User: The target is RNA polymerase subunit sigma from Pseudomonadota: MAAVNQDEEELAALMCAAQAGDKVAYLALLKRVAPIAVRMARKRWLGSQTPDDVAQDVLLSVHSVRHTYDPGRAFLPWLRTIIHNRIVDAQRREMRRSRNLVFVDEPPETFVAEETNWIDDGPGDPQELTRAIAELPPGQRQAIDLLKLKEMSLKEAAAVSGMSVGALKVAVHRAMNTLRTVLSR

The starting nanobody, numbered sequentially, is: QVQLQESGGGLVAAGGSLRLSCAASGNVSSIILTGWYRQAPGKERELVASIFSSGETIYADSVKGRFTISRDNAKNTVYLAMASLKPEDTAVYYCAAIVRDPGGDPYYPYRLYRYWGQGTQVTVSS

The predicted pose of the binder on its target:
């Protein structure tokens, strides 16, 4: 027995009707898709873009490729692929914008206390984020790990790493800039 | 393998009411979505209202507040209660169901088929 999600069946039925020309069913489908896309995008780093911007892109993509859905296949995996691709595209656009920013000589205030907006699943591709972190110089990698991933205080991170508080601040600032640059290409 | 039989159509004066019935037979446990559609002469068939097996409903904007779709699971029947009827509601009304047919493999866990009834005429006189 495979438990078919009731939402899965209902979305598939709406898309089946939409593919046959049912405009009311198609509008009902899009109304259900939009909050799914917003929810998924809200969990991801988007920089200056909003989850609603991503959801709008998702609706356009669903419209553009609506006839590629095969009604016998599970709908949610098809939809999630579209949403994921639009999130990755948004992250790549934002990283290109960040590459054009003037680098400040003095690092901005980047203490780990309330800054969590990029740590989640990163820019949307876990393998890309993991690879980018692995390519950082060791001190920068350690600063990211201790301050951003493990959320230690500067004092705690200094005690564990043997780095000064000042060195940790510089390392995490440089690491963040490098990650933005590498992941925007 | 679902058969749909509409009933309840007829002639009614503007402002009046009718209730259409769509009785389903065959493999009714596989119905995911049942809808009422209508087609006026020279126009395309359009959705009026649908009801999911879960009970959630969808209405076209032109009928919201006037029409109610409902379901009697014991009779395997979907109803369309139409009130405040207008001459513009004159059409042949069709019942349709989207039915899950079990697939035979993991790539196609099921297939979706649409079945139609024969239609019932609703005429609203001015």
């Amino acid at each position: 027995m495979a438990a078919v999600n009731q939402d899965e069946e209902e979305l598939a039925a709406l898309m089946c009707a939409a593919q046959a020309g049912d405009k009311v069913a198609y509008l009902a489908l899009l109304k259900r898709v939009a909050p799914i896309a917003v929810r998924m995008a809200r969990k991801r780093w988007l920089g200056s873009q909003t989850p609603d911007d991503v959801a709008q892109d998702v609706l356009l993509s669903v419209h553009s490729v609506r006839h590629t859905y095969d009604p016998g296949r599970a709908f949610l995996p098809w939809l999630r692929t579209i949403i994921h691709n639009r999130i990755v595209d948004a992250q790549r656009r934002e990283m290109r914008r960040s590459r054009n920013l003037v680098f400040v000589d003095e690092p901005p205030e980047t203490f780990v206390a309330e800054e969590t907006n990029w740590i989640d699943d990163g820019p949307g591709d876990p393998q890309e984020l993991t690879r980018a972190i692995a390519e950082l110089p060791p001190g920068q990698r350690q600063a990211i790990d201790l301050l951003k991933l493990k959320e230690m205080s500067l004092k705690e991170a200094a005690a564990v790493s043997g780095m000064s508080v000042g060195a940790l601040k510089v390392a995490v600032h440089r690491a963040m800039n490098t990650l933005r640059t590498v992941l925007s290409r | 393998q679902v058969q749909l039989q509409e009933s309840g159509g007829g002639l009614v004066a503007a402002g009046g009411s009718l209730r259409l019935s769509c009785a389903a037979s065959g493999n009714v446990s596989s119905i995911i979505l049942t809808g009422w559609y209508r087609q006026a002469p020279g126009k395309e068939r359009e959705l009026v209202a649908s009801i999911f097996s879960s009970g959630e409903t969808i209405y076209a904007d032109s009928v919201k507040g006037r029409f109610t779709i409902s379901r009697d699971n014991a009779k395997n029947t979907v109803y369309l209660a139409m009130a405040s009827l207008k001459p513009e509601d004159t059409a042949v009304y069709y019942c349709a169901a989207i039915v899950r047919d079990p697939g035979g493999d993991p790539y196609y866990p099921y297939r979706l088929y649409r079945y139609w009834g024969q239609g019932t005429q609703v005429t609203v006189s001015s």

Model: All structures and outcomes here are computed predictions, with no experimental confirmation.

User: Do Y108F and Y110V, in CDR3, favour binding or disfavour it?

Model: They are predicted to disfavour it. The binder's Tyr108 hydrogen-bonds to target Asp70, and its Tyr110 to target Glu8. Neither new side chain can make such a bond, which may explain why the design has no reliable placement.

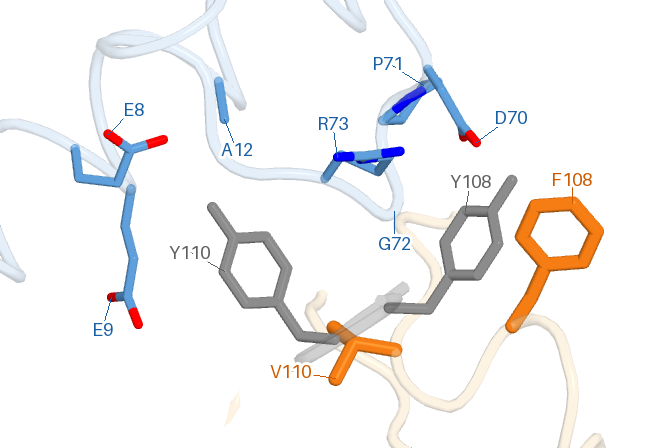
Y108F and Y110V near target Glu8, Asp70 and Arg73, with old side chains gray, new ones orange and target residues blue. The close-ups each come from a single predicted structure, whose polar contacts are dashed; a bond that most other predictions lack is treated as absent in the text.

User: Do P109L and R111E, in CDR3, render the binder less effective?

Model: Yes, less effective in the prediction, with no dependable pose. Both original residues only graze target Gly72, so contacts explain little. A change in loop shape or charge may be responsible.

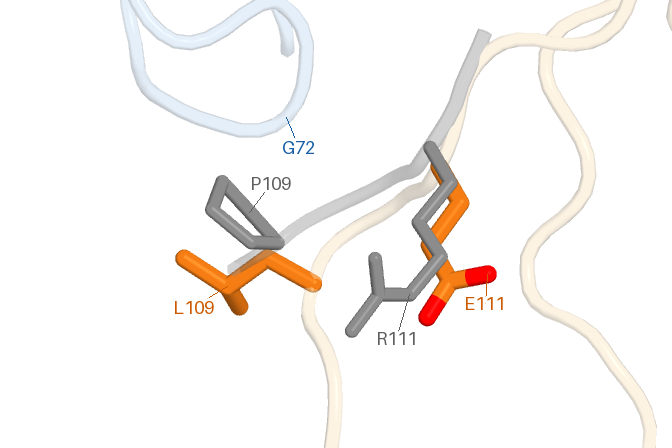
P109L and R111E beside target Gly72.

User: After I32R in CDR1 and Y107E in CDR3, does it bind more or less avidly?

Model: Less avidly, the model suggests, and its position becomes uncertain. The binder's Ile32 rests against target Glu9 and Ala13, where a long charged chain may fit poorly. Its Tyr107 only brushes target Arg73, but either replacement could be the cause.

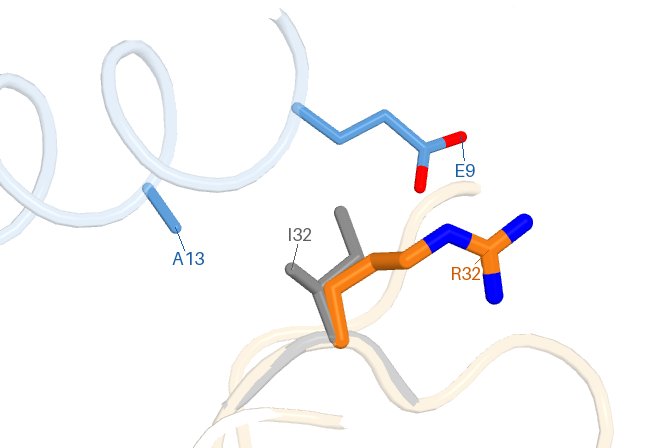
I32R near target Glu9 and Ala13.

User: Give a verdict on F52I in CDR2 with Y107D: tighter, looser or the same binding?

Model: Looser, as computed, with no settled pose. The binder's Phe52 lies against target Glu10, Leu14 and Arg32, a surface that isoleucine may cover less well. This design also puts an acid at 107 again, so the blame cannot be divided.

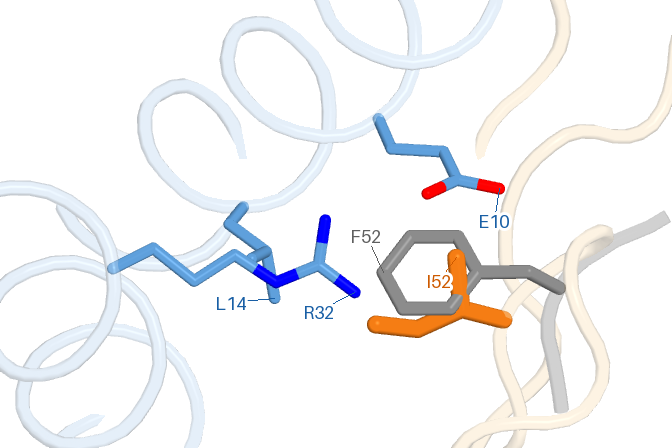
F52I near target Glu10, Leu14 and Arg32.

User: Can you tell me whether D101Y and Y110R, in CDR3, damage the interface?

Model: No, they are predicted to benefit binding. Where Tyr110 offers target Glu8 a hydrogen bond, Arg110 forms a salt bridge and also bonds to the backbone of target Arg73. Binder position 101 has no lasting contact before or after, so arginine is the likelier contributor. Both replacements enter the parent sequence.

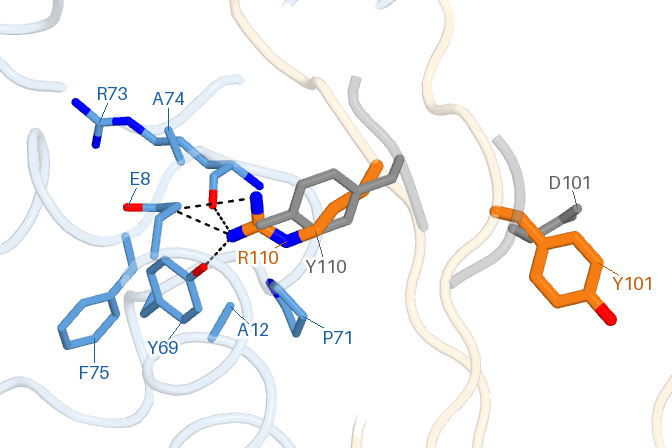
Y110R and D101Y, with target Glu8, Tyr69 and Arg73.

User: Does the Y107S, Y108K variant bind less well than the new parent sequence?

Model: Yes, it is expected to bind far less well, and it cannot be placed with confidence. In this parent, Tyr107 touches target Arg73 and Lys148, while Tyr108 bonds to target Asp70 and lies against Gly72, Arg73, Leu154 and Lys169. Losing both rings may leave the loop poorly supported.

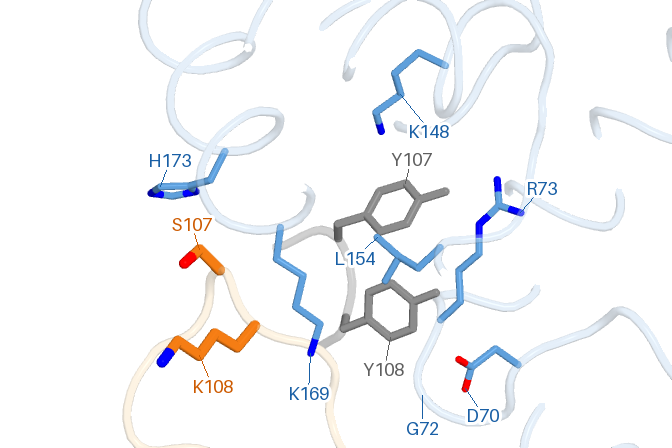
Y107S and Y108K near target Asp70, Arg73, Lys148 and Leu154.

User: Do S53E in CDR2 and R100V in CDR3 favour binding or disfavour it?

Model: They strongly disfavour predicted binding, leaving no trustworthy pose. Valine cannot keep the salt bridge from binder Arg100 to target Glu9. Binder Ser53 only skims target Gln6, but glutamate there adds negative charge near an acidic helix. Either could hurt.

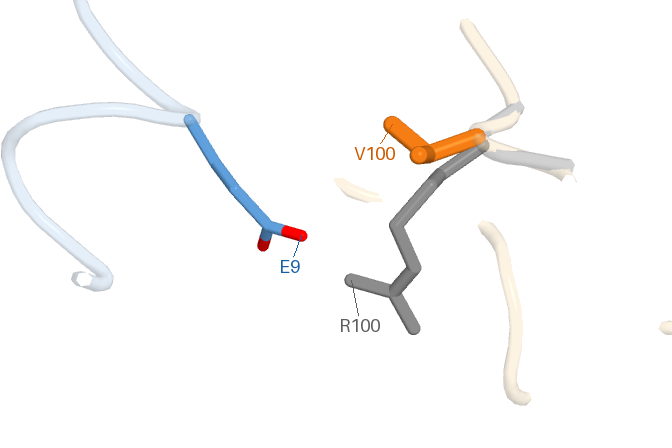
R100V beside target Glu9.

User: Do E56K in CDR2, Y107S and Y108K together render the binder less effective?

Model: Yes, less effective as modelled. Binder positions 107 and 108 lose their hold on the target, and Arg110 loses its bridge to target Glu8. Meanwhile, position 56 trades a salt bridge with target Arg32 for bridges to Asp7 and Glu10. The drop is milder than with Y107S and Y108K alone, suggesting that E56K helps.

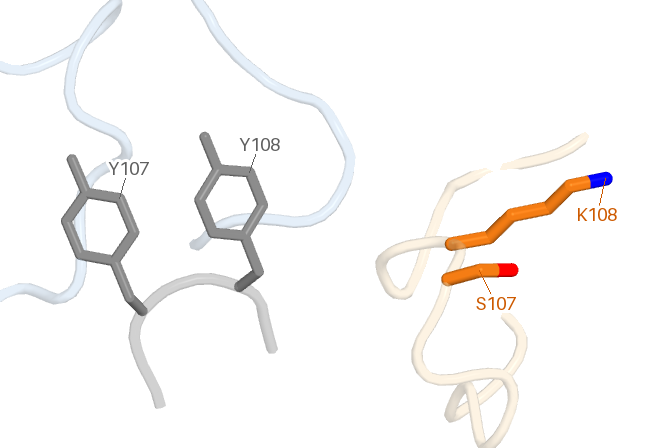
Y107S and Y108K, with no target residue close enough to draw.

User: After P102E and R110Y, in CDR3, is binding more or less avid?

Model: Less avid, by prediction. The restored Tyr110 merely grazes target Gly72, giving up arginine's bonds to Glu8 and the Arg73 backbone. Binder Arg114 also leaves target Ala17. Position 102 makes no regular contact either way, so the result supports arginine at 110 without isolating it.

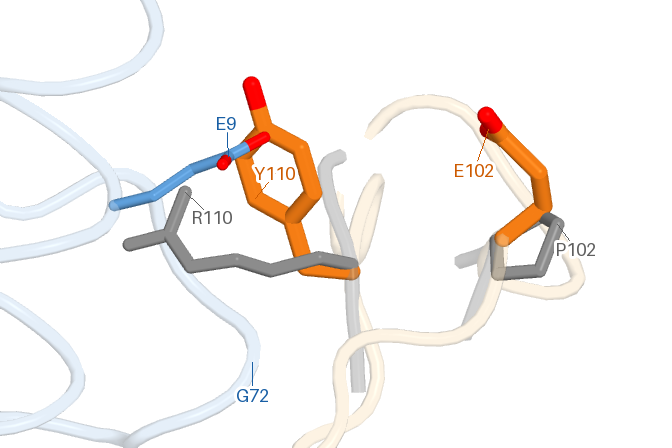
R110Y and P102E, with target Glu9 and Gly72.

User: What is the verdict on S54N in CDR2 with Y108F: tighter, looser or the same?

Model: Much looser in the model, with no reliable placement. Binder Ser54 hydrogen-bonds to target Glu10, and the larger asparagine may alter that fit. Phe108 again lacks the hydroxyl that reaches target Asp70, a plausible but unproven cause.

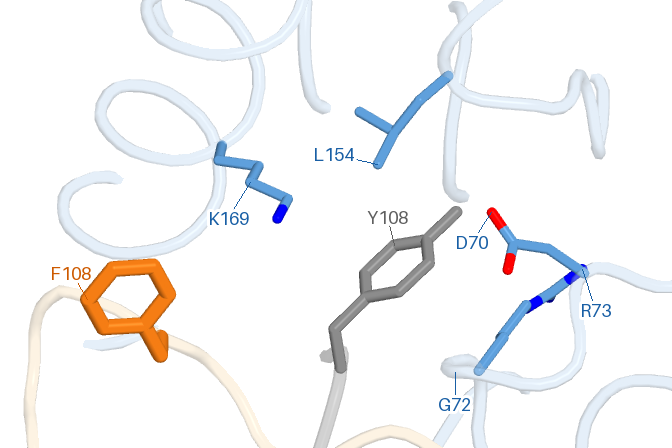
Y108F near target Asp70, Gly72, Arg73, Leu154 and Lys169.

User: Would G103S, Y108K and Y113D, all in CDR3, damage the interface?

Model: No, predicted binding benefits. Lys108 replaces tyrosine's hydrogen bond to target Asp70 with a salt bridge and stays against Gly72 and Arg73, though it leaves Leu154 and Lys169. Binder positions 103 and 113 have no steady contacts but could shape the loop. Unlike the earlier Lys108 designs, this one keeps Tyr107, which may also matter. All three replacements are carried forward.

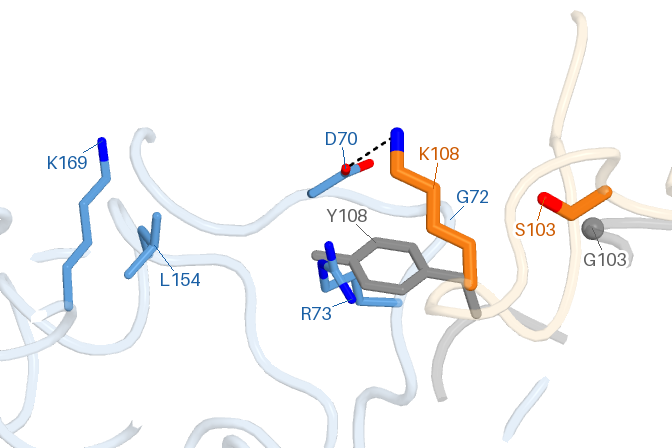
Y108K and G103S, with target Asp70, Gly72 and Arg73.

User: Does the variant with E56K and, in CDR3, R114Q bind less well than this parent sequence?

Model: No, it is predicted to bind better. Binder Glu56 pairs with target Arg32 but sits close to the like-charged Glu10. Lys56 bridges to Asp7 and Glu10, which apparently outweighs its nearness to Arg32. Gln114 gives up arginine's contacts with target Ala17 and Asp22 and only brushes Ala20, while framework Glu44 gains a salt bridge to target Lys23. Both replacements join the parent sequence.

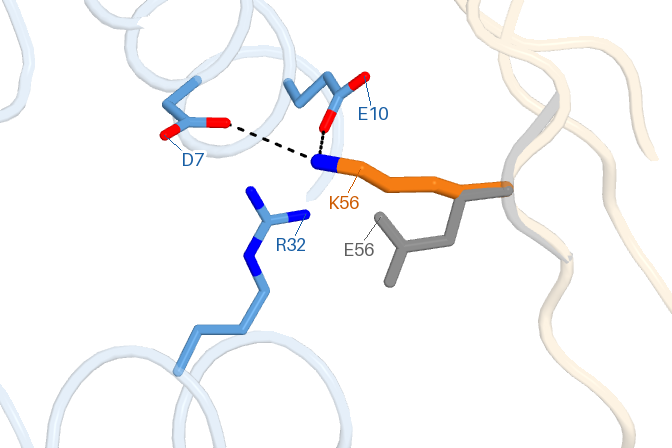
E56K among target Asp7, Glu10 and Arg32.

User: Do F52H and R110W favour binding or disfavour it?

Model: They disfavour it heavily in the prediction, and no clear pose emerges. Histidine is smaller and more polar than binder Phe52, which covers target Glu10 and Leu14. Tryptophan cannot reproduce Arg110's salt bridge to target Glu8 together with its hydrogen bonds to Tyr69 and the backbone of Pro71 and Arg73.

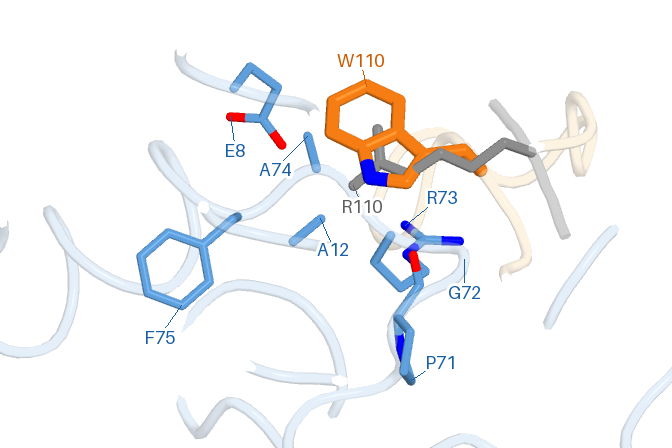
R110W near target Glu8, Pro71, Gly72 and Arg73.

User: Do L33H in CDR1 and F52N render the binder less effective?

Model: Yes, far less effective as computed, again without a dependable pose. Binder Leu33 sits against target Ala13, and Phe52 against neighbouring Leu14. Polar side chains probably suit this hydrophobic patch poorly.

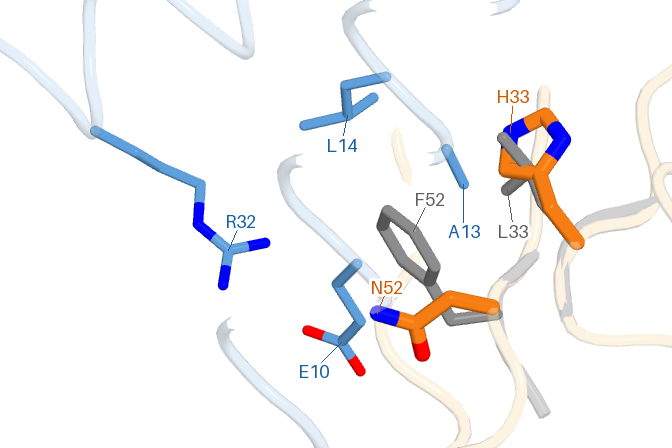
L33H and F52N near target Glu10, Ala13, Leu14 and Arg32.

User: After S29R in CDR1 and Y107S, does it bind more or less avidly?

Model: Apparently neither; predicted binding is about unchanged. Binder position 29 stays clear of the target. Ser107 loses a backbone hydrogen bond to target Arg73, and Arg110 slips off target Gly72, at little apparent cost. The ring at 107 seems dispensable in this parent sequence, which stays as it is.

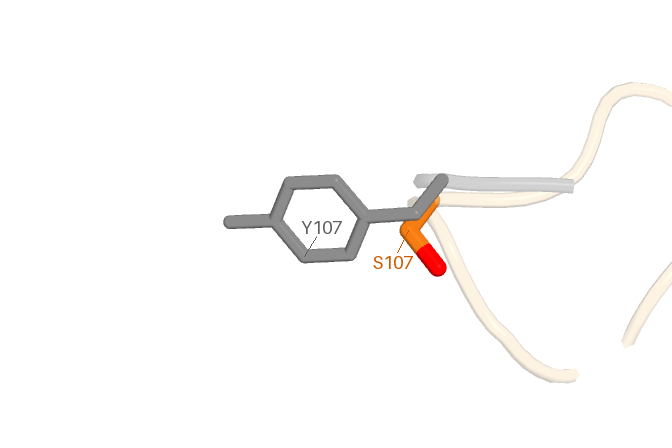
Y107S, with no target residue close enough to draw.

User: And S54D with Y107F: tighter, looser or the same?

Model: About the same in the model. Asp54 hydrogen-bonds to target Gln6 but faces like charge at Glu10, serine's former partner. Phe107 leaves target Arg73 for a mostly hydrophobic patch including Leu129, Ile133, Ile144 and Met176. The effects may cancel, or both may be small. Neither replacement is kept.

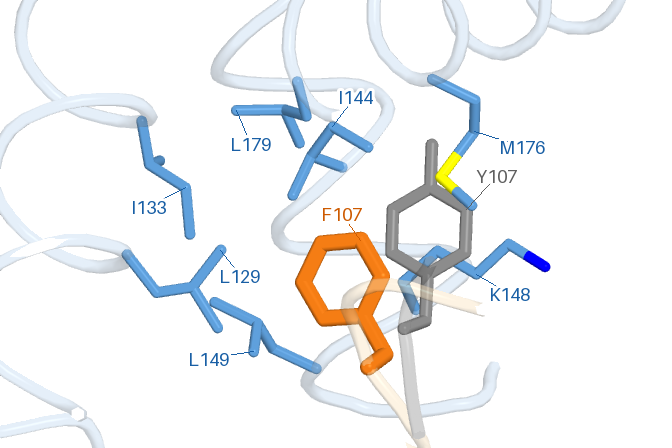
Y107F among target Leu129, Ile133, Ile144, Leu149, Met176 and Leu179.

User: Would S54N and R100N damage the interface?

Model: Yes, predicted binding suffers greatly. Asn54 keeps serine's contacts with target Gln6 and Glu10, whereas Asn100 reduces the salt bridge with target Glu9 to a hydrogen bond. That points to the lost arginine, although S54N also appears in another poor design and cannot be cleared.

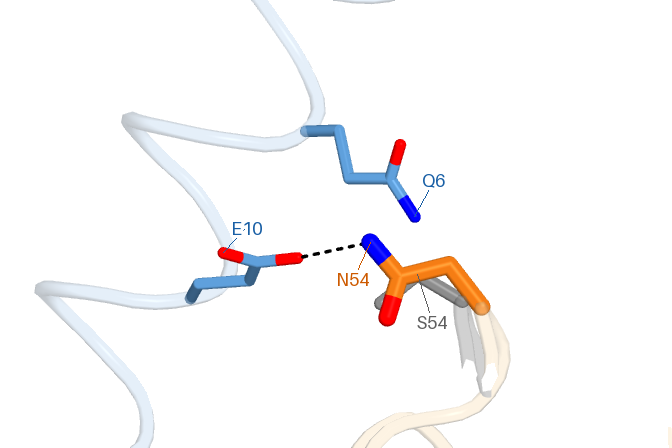
S54N beside target Gln6 and Glu10.

User: Which design is best overall, and what does this target want?

Model: The best carries E56K, D101Y, G103S, Y108K, Y110R, Y113D and R114Q: QVQLQESGGGLVAAGGSLRLSCAASGNVSSIILTGWYRQAPGKERELVASIFSSGKTIYADSVKGRFTISRDNAKNTVYLAMASLKPEDTAVYYCAAIVRYPSGDPYKPRRLDQYWGQGTQVTVSS

It is predicted to bind far better than the starting nanobody, though its modelled interface is only moderately certain.

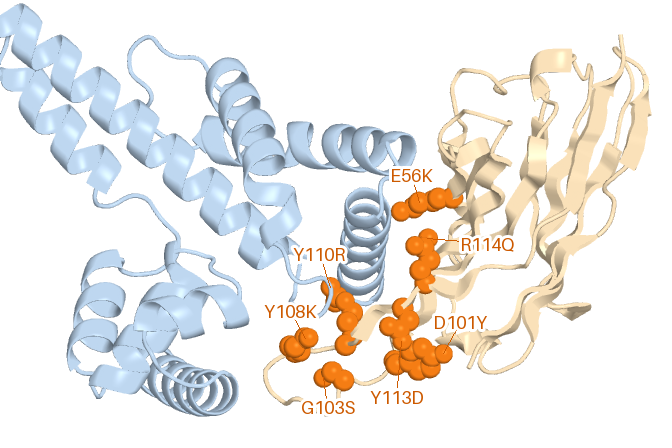
The whole final complex, with the target pale blue, the binder pale orange and side chains that differ from the start as orange spheres.

The predictions favour positive side chains facing the target's acids: binder Lys56 at Asp7 and Glu10, Arg100 at Glu9, Arg110 at Glu8, and Lys108 at Asp70. The lysine at 108 depends on its surroundings, and tyrosine also bonds there.

They also favour hydrophobic cover for the target helix around Ala13, Leu14 and Cys16, supplied by binder Ile32, Leu33, Phe52, Ile98 and Leu112. Framework Tyr37 and Leu47 meet target Asp22, though neither is varied here. Binder position 107 looks more tolerant, accepting serine or phenylalanine in the best design.

They disfavour designs that put polar residues at 32 or 33, replace Phe52, Arg100 or Arg110, or place asparagine at 54, an acid at 107 or phenylalanine at 108. Because these replacements always come with others, each warning is an inference.